Scientist: The target is a class II aldolase/adducin N-terminal domain-containing protein, or one domain of it: MDTSILELAWALSSFAICGEGNVSVRDDDSFWMKASGASLTKLGKSEMIACKMTGVPFDSLGLKPSIETGFHAWILREFEDINFVAHTHPTKTMQVLCSEQIYSFADHRLFPDQVVRNGAKSCVVPYAMPGKPLLEQIKKYVTIFVEEYQYFPKLILLENHGIITASSSHKECIASTMMCEKSAEIFIGSKVLGQTNFLTSEQVDEIDKCPSEKHRRKMYQ

The starting design is a 67-residue minibinder: KRYISFYAFRRLVRKKFGIKSKNNYKALFEAMKKLKEMGIDEMLKFLGLSEDDFDDDFKKYLDDFFD

How does it sit?

Colleague: All structures and outcomes here are computed predictions, untested by experiment. The binder's first helix sets F6 against target M53 and R77, while Y7, R10 and R14 meet the target's acidic D29, E78 and E80. On the second helix, Y25 and F29 gather around target F79, with K26 and K33 reaching target Q150 and E147. The fourth helix adds D57 and Y61, beside target K52 and R77.

Scientist: What does K60L do in the first round?

Colleague: Binder K60, on the fourth helix, has no lasting contact with the target. Predicted binding is about the same, so the starting design remains the running best. Leucine doesn't engage the target either, which probably explains the indifference.

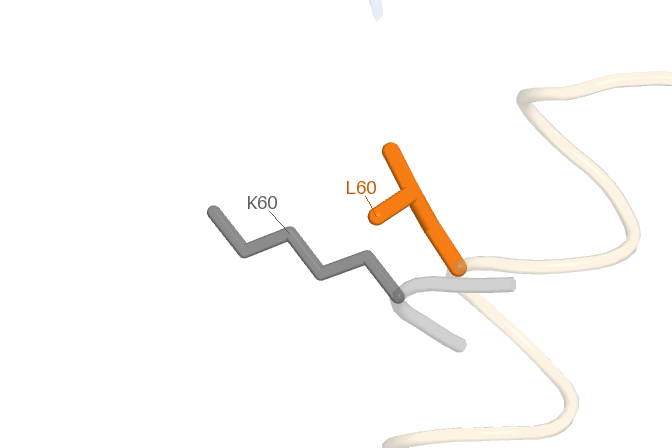
K60L, with the old side chain gray and the new one orange; target residues, blue in close-ups, are too distant to appear. Each close-up shows one of several predicted models, with close polar atoms joined by dashes; only those that persist from model to model count as bonds in the text.

Scientist: And F58Y, on the same helix?

Colleague: Binder F58 only grazes target T54. The edit is expected to leave affinity essentially unchanged and isn't kept. Tyrosine grazes T54 too, and although binder Y61 gains a hydrogen bond to target E78, the added hydroxyl seems to contribute little.

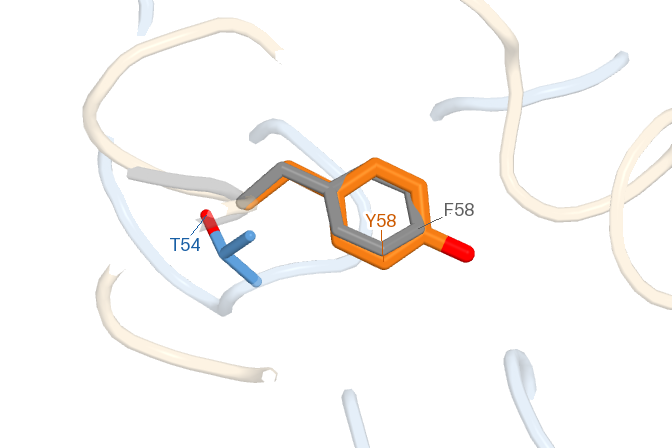
F58Y beside target T54.

Scientist: What about Y61Q?

Colleague: Binder Y61 rests against target R77. The variant is predicted to bind more weakly. Glutamine hydrogen-bonds to R77 and touches target T54, but that apparently doesn't replace a broad aromatic ring lying against arginine.

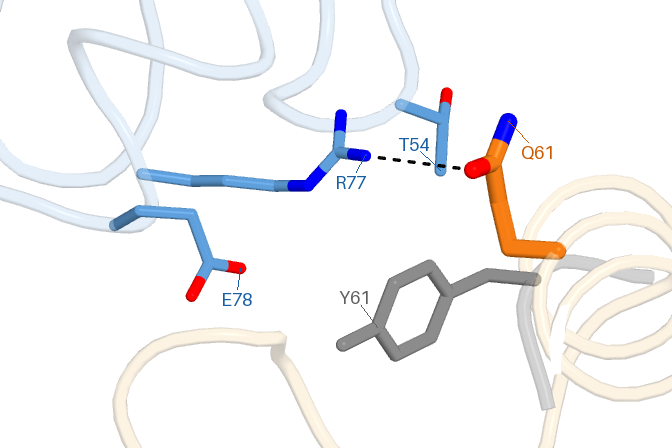
Y61Q with target T54, R77 and E78.

Scientist: How does Y25I fare, on the second helix?

Colleague: Binder Y25 leans on target F79 and hydrogen-bonds to target D81. Isoleucine underperforms badly in silico. No reliable binding arrangement emerges, so I can only infer that this site needs tyrosine's ring, its hydroxyl or both.

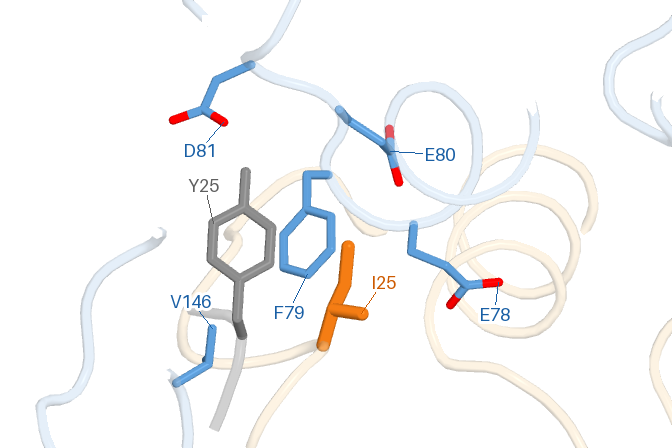
Y25I laid onto the earlier design's pose, with target E78, F79, E80, D81 and V146.

Scientist: What happens with Y7R, on the first helix?

Colleague: Binder Y7 lies against target D29 and E80. Arginine is expected to enhance affinity, and this becomes the running best. It only brushes target D28, D29 and E80, but a positive charge plausibly suits that acidic cluster. Elsewhere, binder Y25 gains a hydrogen bond to the backbone of target D81.

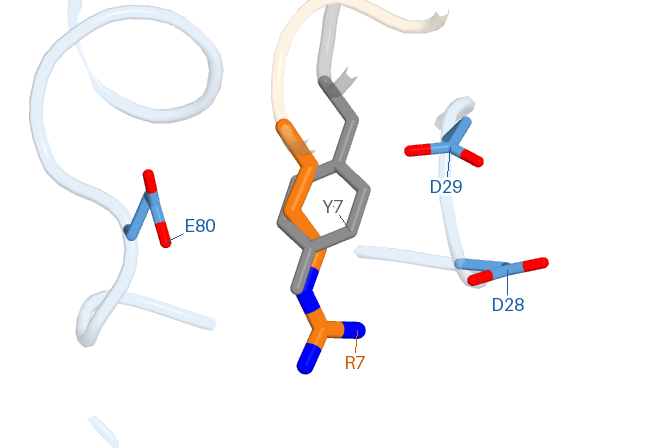
Y7R with target D28, D29 and E80.

Scientist: With R7 in place, what does K26Y do?

Colleague: Binder K26, on the second helix, runs alongside target E147 and Q150. The variant is predicted to bind far more weakly. Tyrosine touches the same residues, but binder E30 now sits close to E147, and binder S5 loses its hydrogen bond to target D29. Removing lysine's positive charge may leave the neighbouring glutamates repelling each other.

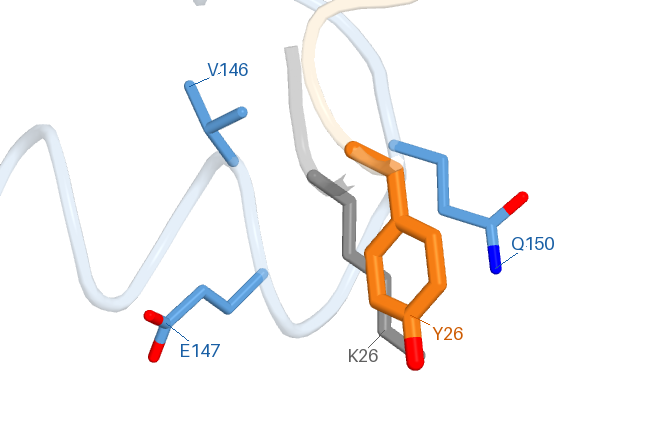
K26Y with target V146, E147 and Q150.

Scientist: And F29L, a turn along that helix?

Colleague: Binder F29 nestles against target F79, T143 and V146. This edit is expected to reduce affinity. Leucine keeps T143 and V146 but loses F79, suggesting that the patch takes a larger, aromatic side chain to cover.

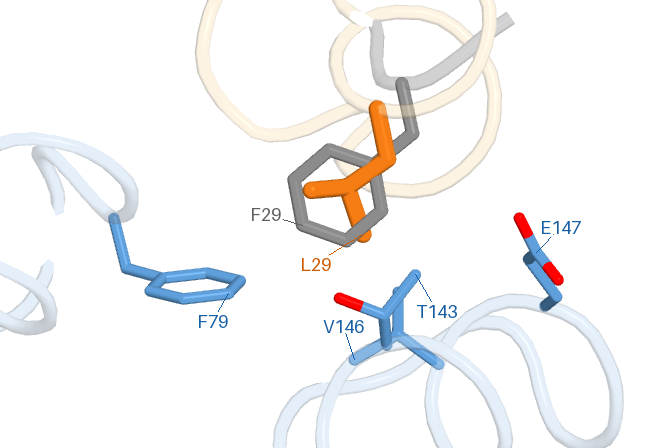
F29L with target F79, T143, V146 and E147.

Scientist: What comes of R10N?

Colleague: Binder R10, on the first helix, forms a salt bridge with target E78. Asparagine underperforms the running best in silico. It hydrogen-bonds to target E80 instead, and is probably too short to keep hold of E78.

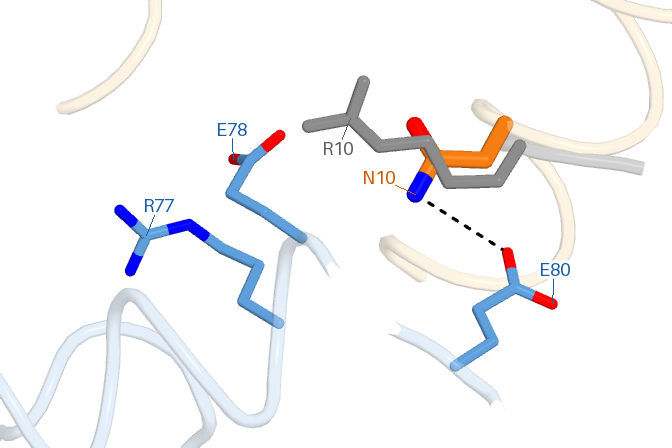
R10N with target R77, E78 and E80.

Scientist: And R10F at the same position?

Colleague: Again the edit replaces the arginine paired with target E78. This variant is predicted to bind more tightly and becomes the running best. Phenylalanine lies against target R77 and E78, while binder R11 picks up a salt bridge to target E80. Covering the carbon-rich stems of charged side chains may matter more here than pairing charges, which would also fit the result for the small asparagine.

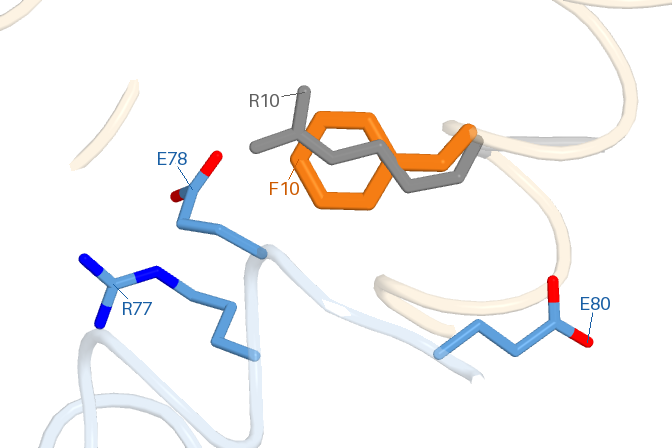
R10F with target R77, E78 and E80.

Scientist: What does R7L do on that background?

Colleague: Binder R7 now sits near target R26, a like charge. Leucine is expected to reduce affinity, so arginine stays. Leucine touches target D29 and E80, as tyrosine did. Attraction to the surrounding acids likely outweighs any repulsion from R26.

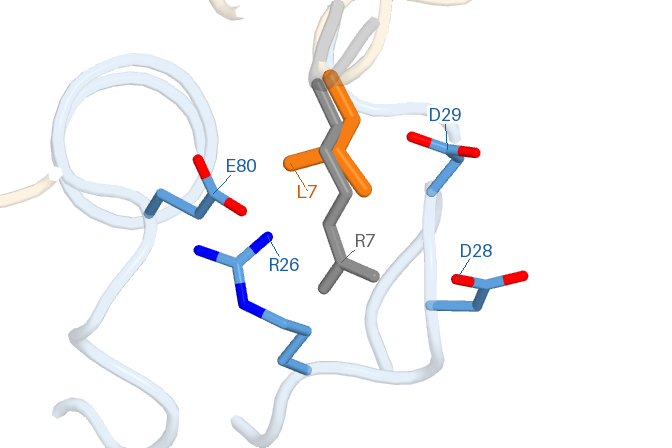
R7L with target R26, D28, D29 and E80.

Scientist: How does the round with N23L/K45E/K60L go?

Colleague: Binder N23, in the loop before the second helix, skims target D81. Binder K45, on the third helix, and K60 make no persistent target contact. The combination outperforms the running best in silico, and all three edits carry forward.

L23 settles against target D81 and M219, while E45 and L60 stay off the interface. Binder D57 regains contact with target K52, and binder R11 loses its salt bridge. Nonpolar contact with methionine is a plausible contributor, and K60L alone changed little earlier, but no single edit can be given the credit.

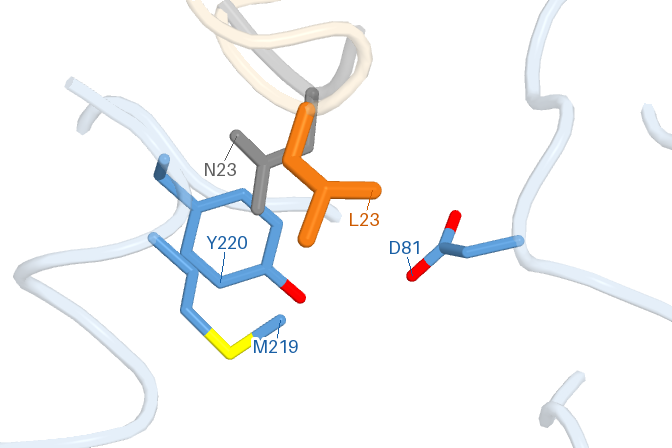
N23L with target D81, M219 and Y220.

Scientist: What about F29T?

Colleague: Binder F29 still covers target F79, T143 and V146. With threonine, the design is predicted to bind more weakly. It touches target E147 in place of that patch. Like leucine, it seems too small to reach F79.

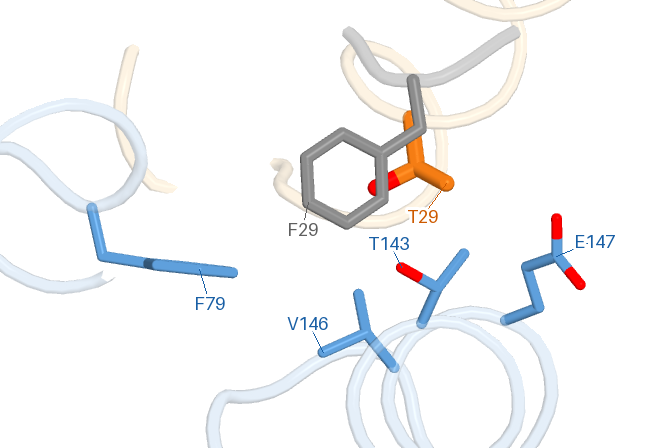
F29T with target F79, T143, V146 and E147.

Scientist: How does R7N turn out?

Colleague: In the running best, binder R7 remains near target R26, but forms salt bridges with target D28 and E80 and hydrogen-bonds to the D28 backbone. Asparagine underperforms in silico. It hydrogen-bonds to target D29 and touches E80, yet cannot form salt bridges. Together with tyrosine and leucine, this suggests a preference for a long, positively charged side chain.

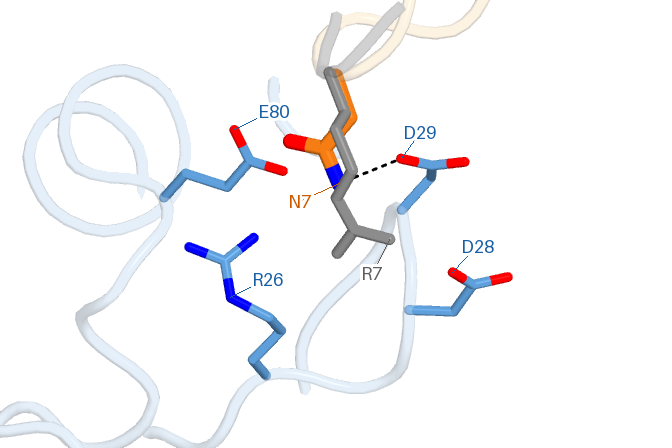
R7N with target R26, D28, D29 and E80.

Scientist: And Y25L?

Colleague: Binder Y25 now presses against target F79 and D81, hydrogen-bonding to the D81 side chain and the backbone of E80 and D81. The edit is expected to reduce affinity sharply. Leucine finds target F79, V146, Y151 and F152, but those hydrogen bonds vanish, as does the salt bridge from binder R7 to target E80. As with isoleucine, hydrophobic bulk apparently cannot stand in for a ring with a polar tip.

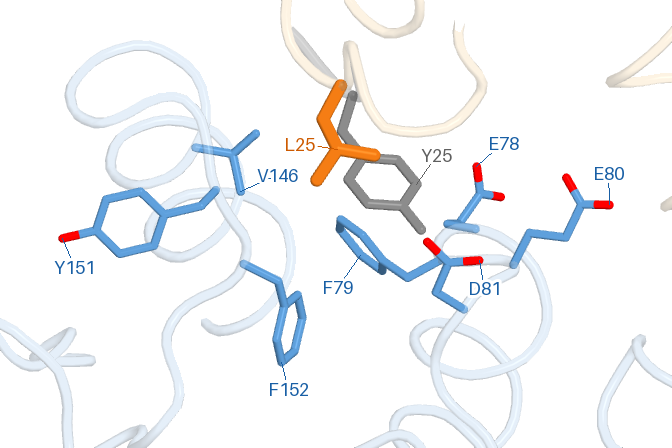
Y25L with target E78, F79, E80, D81, V146, Y151 and F152.

Scientist: What does F6E do?

Colleague: Binder F6, on the first helix, sits against target M53, T54 and R77. The variant is predicted to bind far more weakly. Its placement is too uncertain for contacts to explain why. Presumably glutamate gives up nonpolar packing and is costly to bury, even near an arginine.

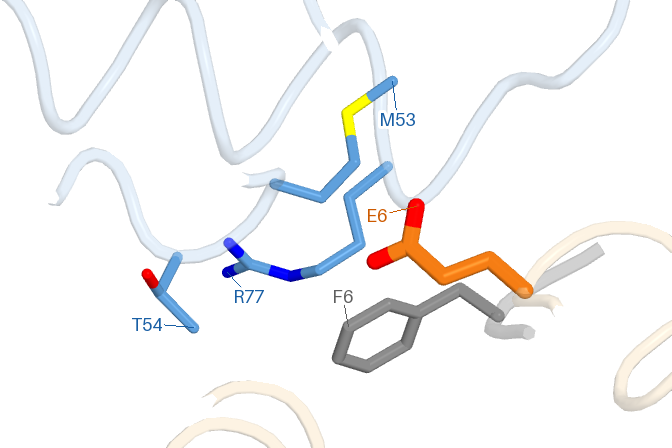
F6E laid onto the earlier design's pose, with target M53, T54 and R77.

Scientist: Which design is best overall?

Colleague: The one carrying Y7R/R10F/N23L/K45E/K60L. It has a confidently modelled interface and is predicted to bind far more tightly than the start: KRYISFRAFFRLVRKKFGIKSKLNYKALFEAMKKLKEMGIDEMLEFLGLSEDDFDDDFKLYLDDFFD

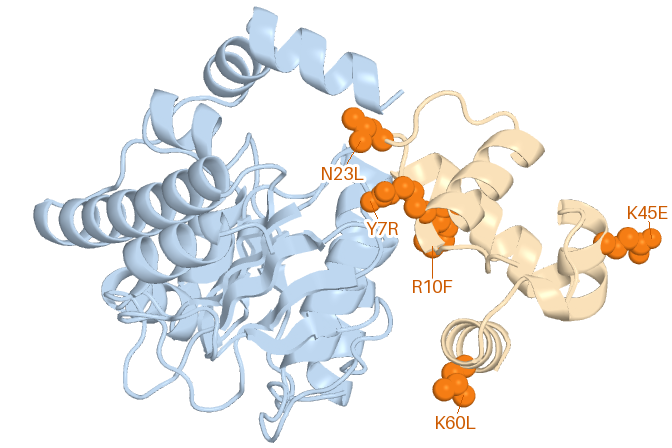
The final complex, with the target pale blue, the binder pale orange and side chains that differ from the start as orange spheres.

Scientist: So what does this target want from a binder?

Colleague: The predictions favor aromatic anchors flanked by positive charge. Binder Y25 combines packing on target F79 with hydrogen bonds around D81, and binder F6 covers target M53, T54 and R77. Rings are also preferred at binder F29, against target F79, T143 and V146, and at binder F10 and Y61, around target R77.

Long, positive side chains are favored at binder R7, facing target D28 and E80, and binder K26, beside target E147. Binder R14 and K33 add salt bridges to target E80 and E147, though neither is varied. Binder L23 against target M219 may help, but is supported only as part of a combination.

The predictions argue against aliphatic replacements for Y25, an acid at position 6, smaller side chains at 29 or 61, a short polar one at 10, and removing the charge at 7 or 26. A new hydrogen bond is no assurance of tighter predicted binding when it costs a well-placed ring or salt bridge.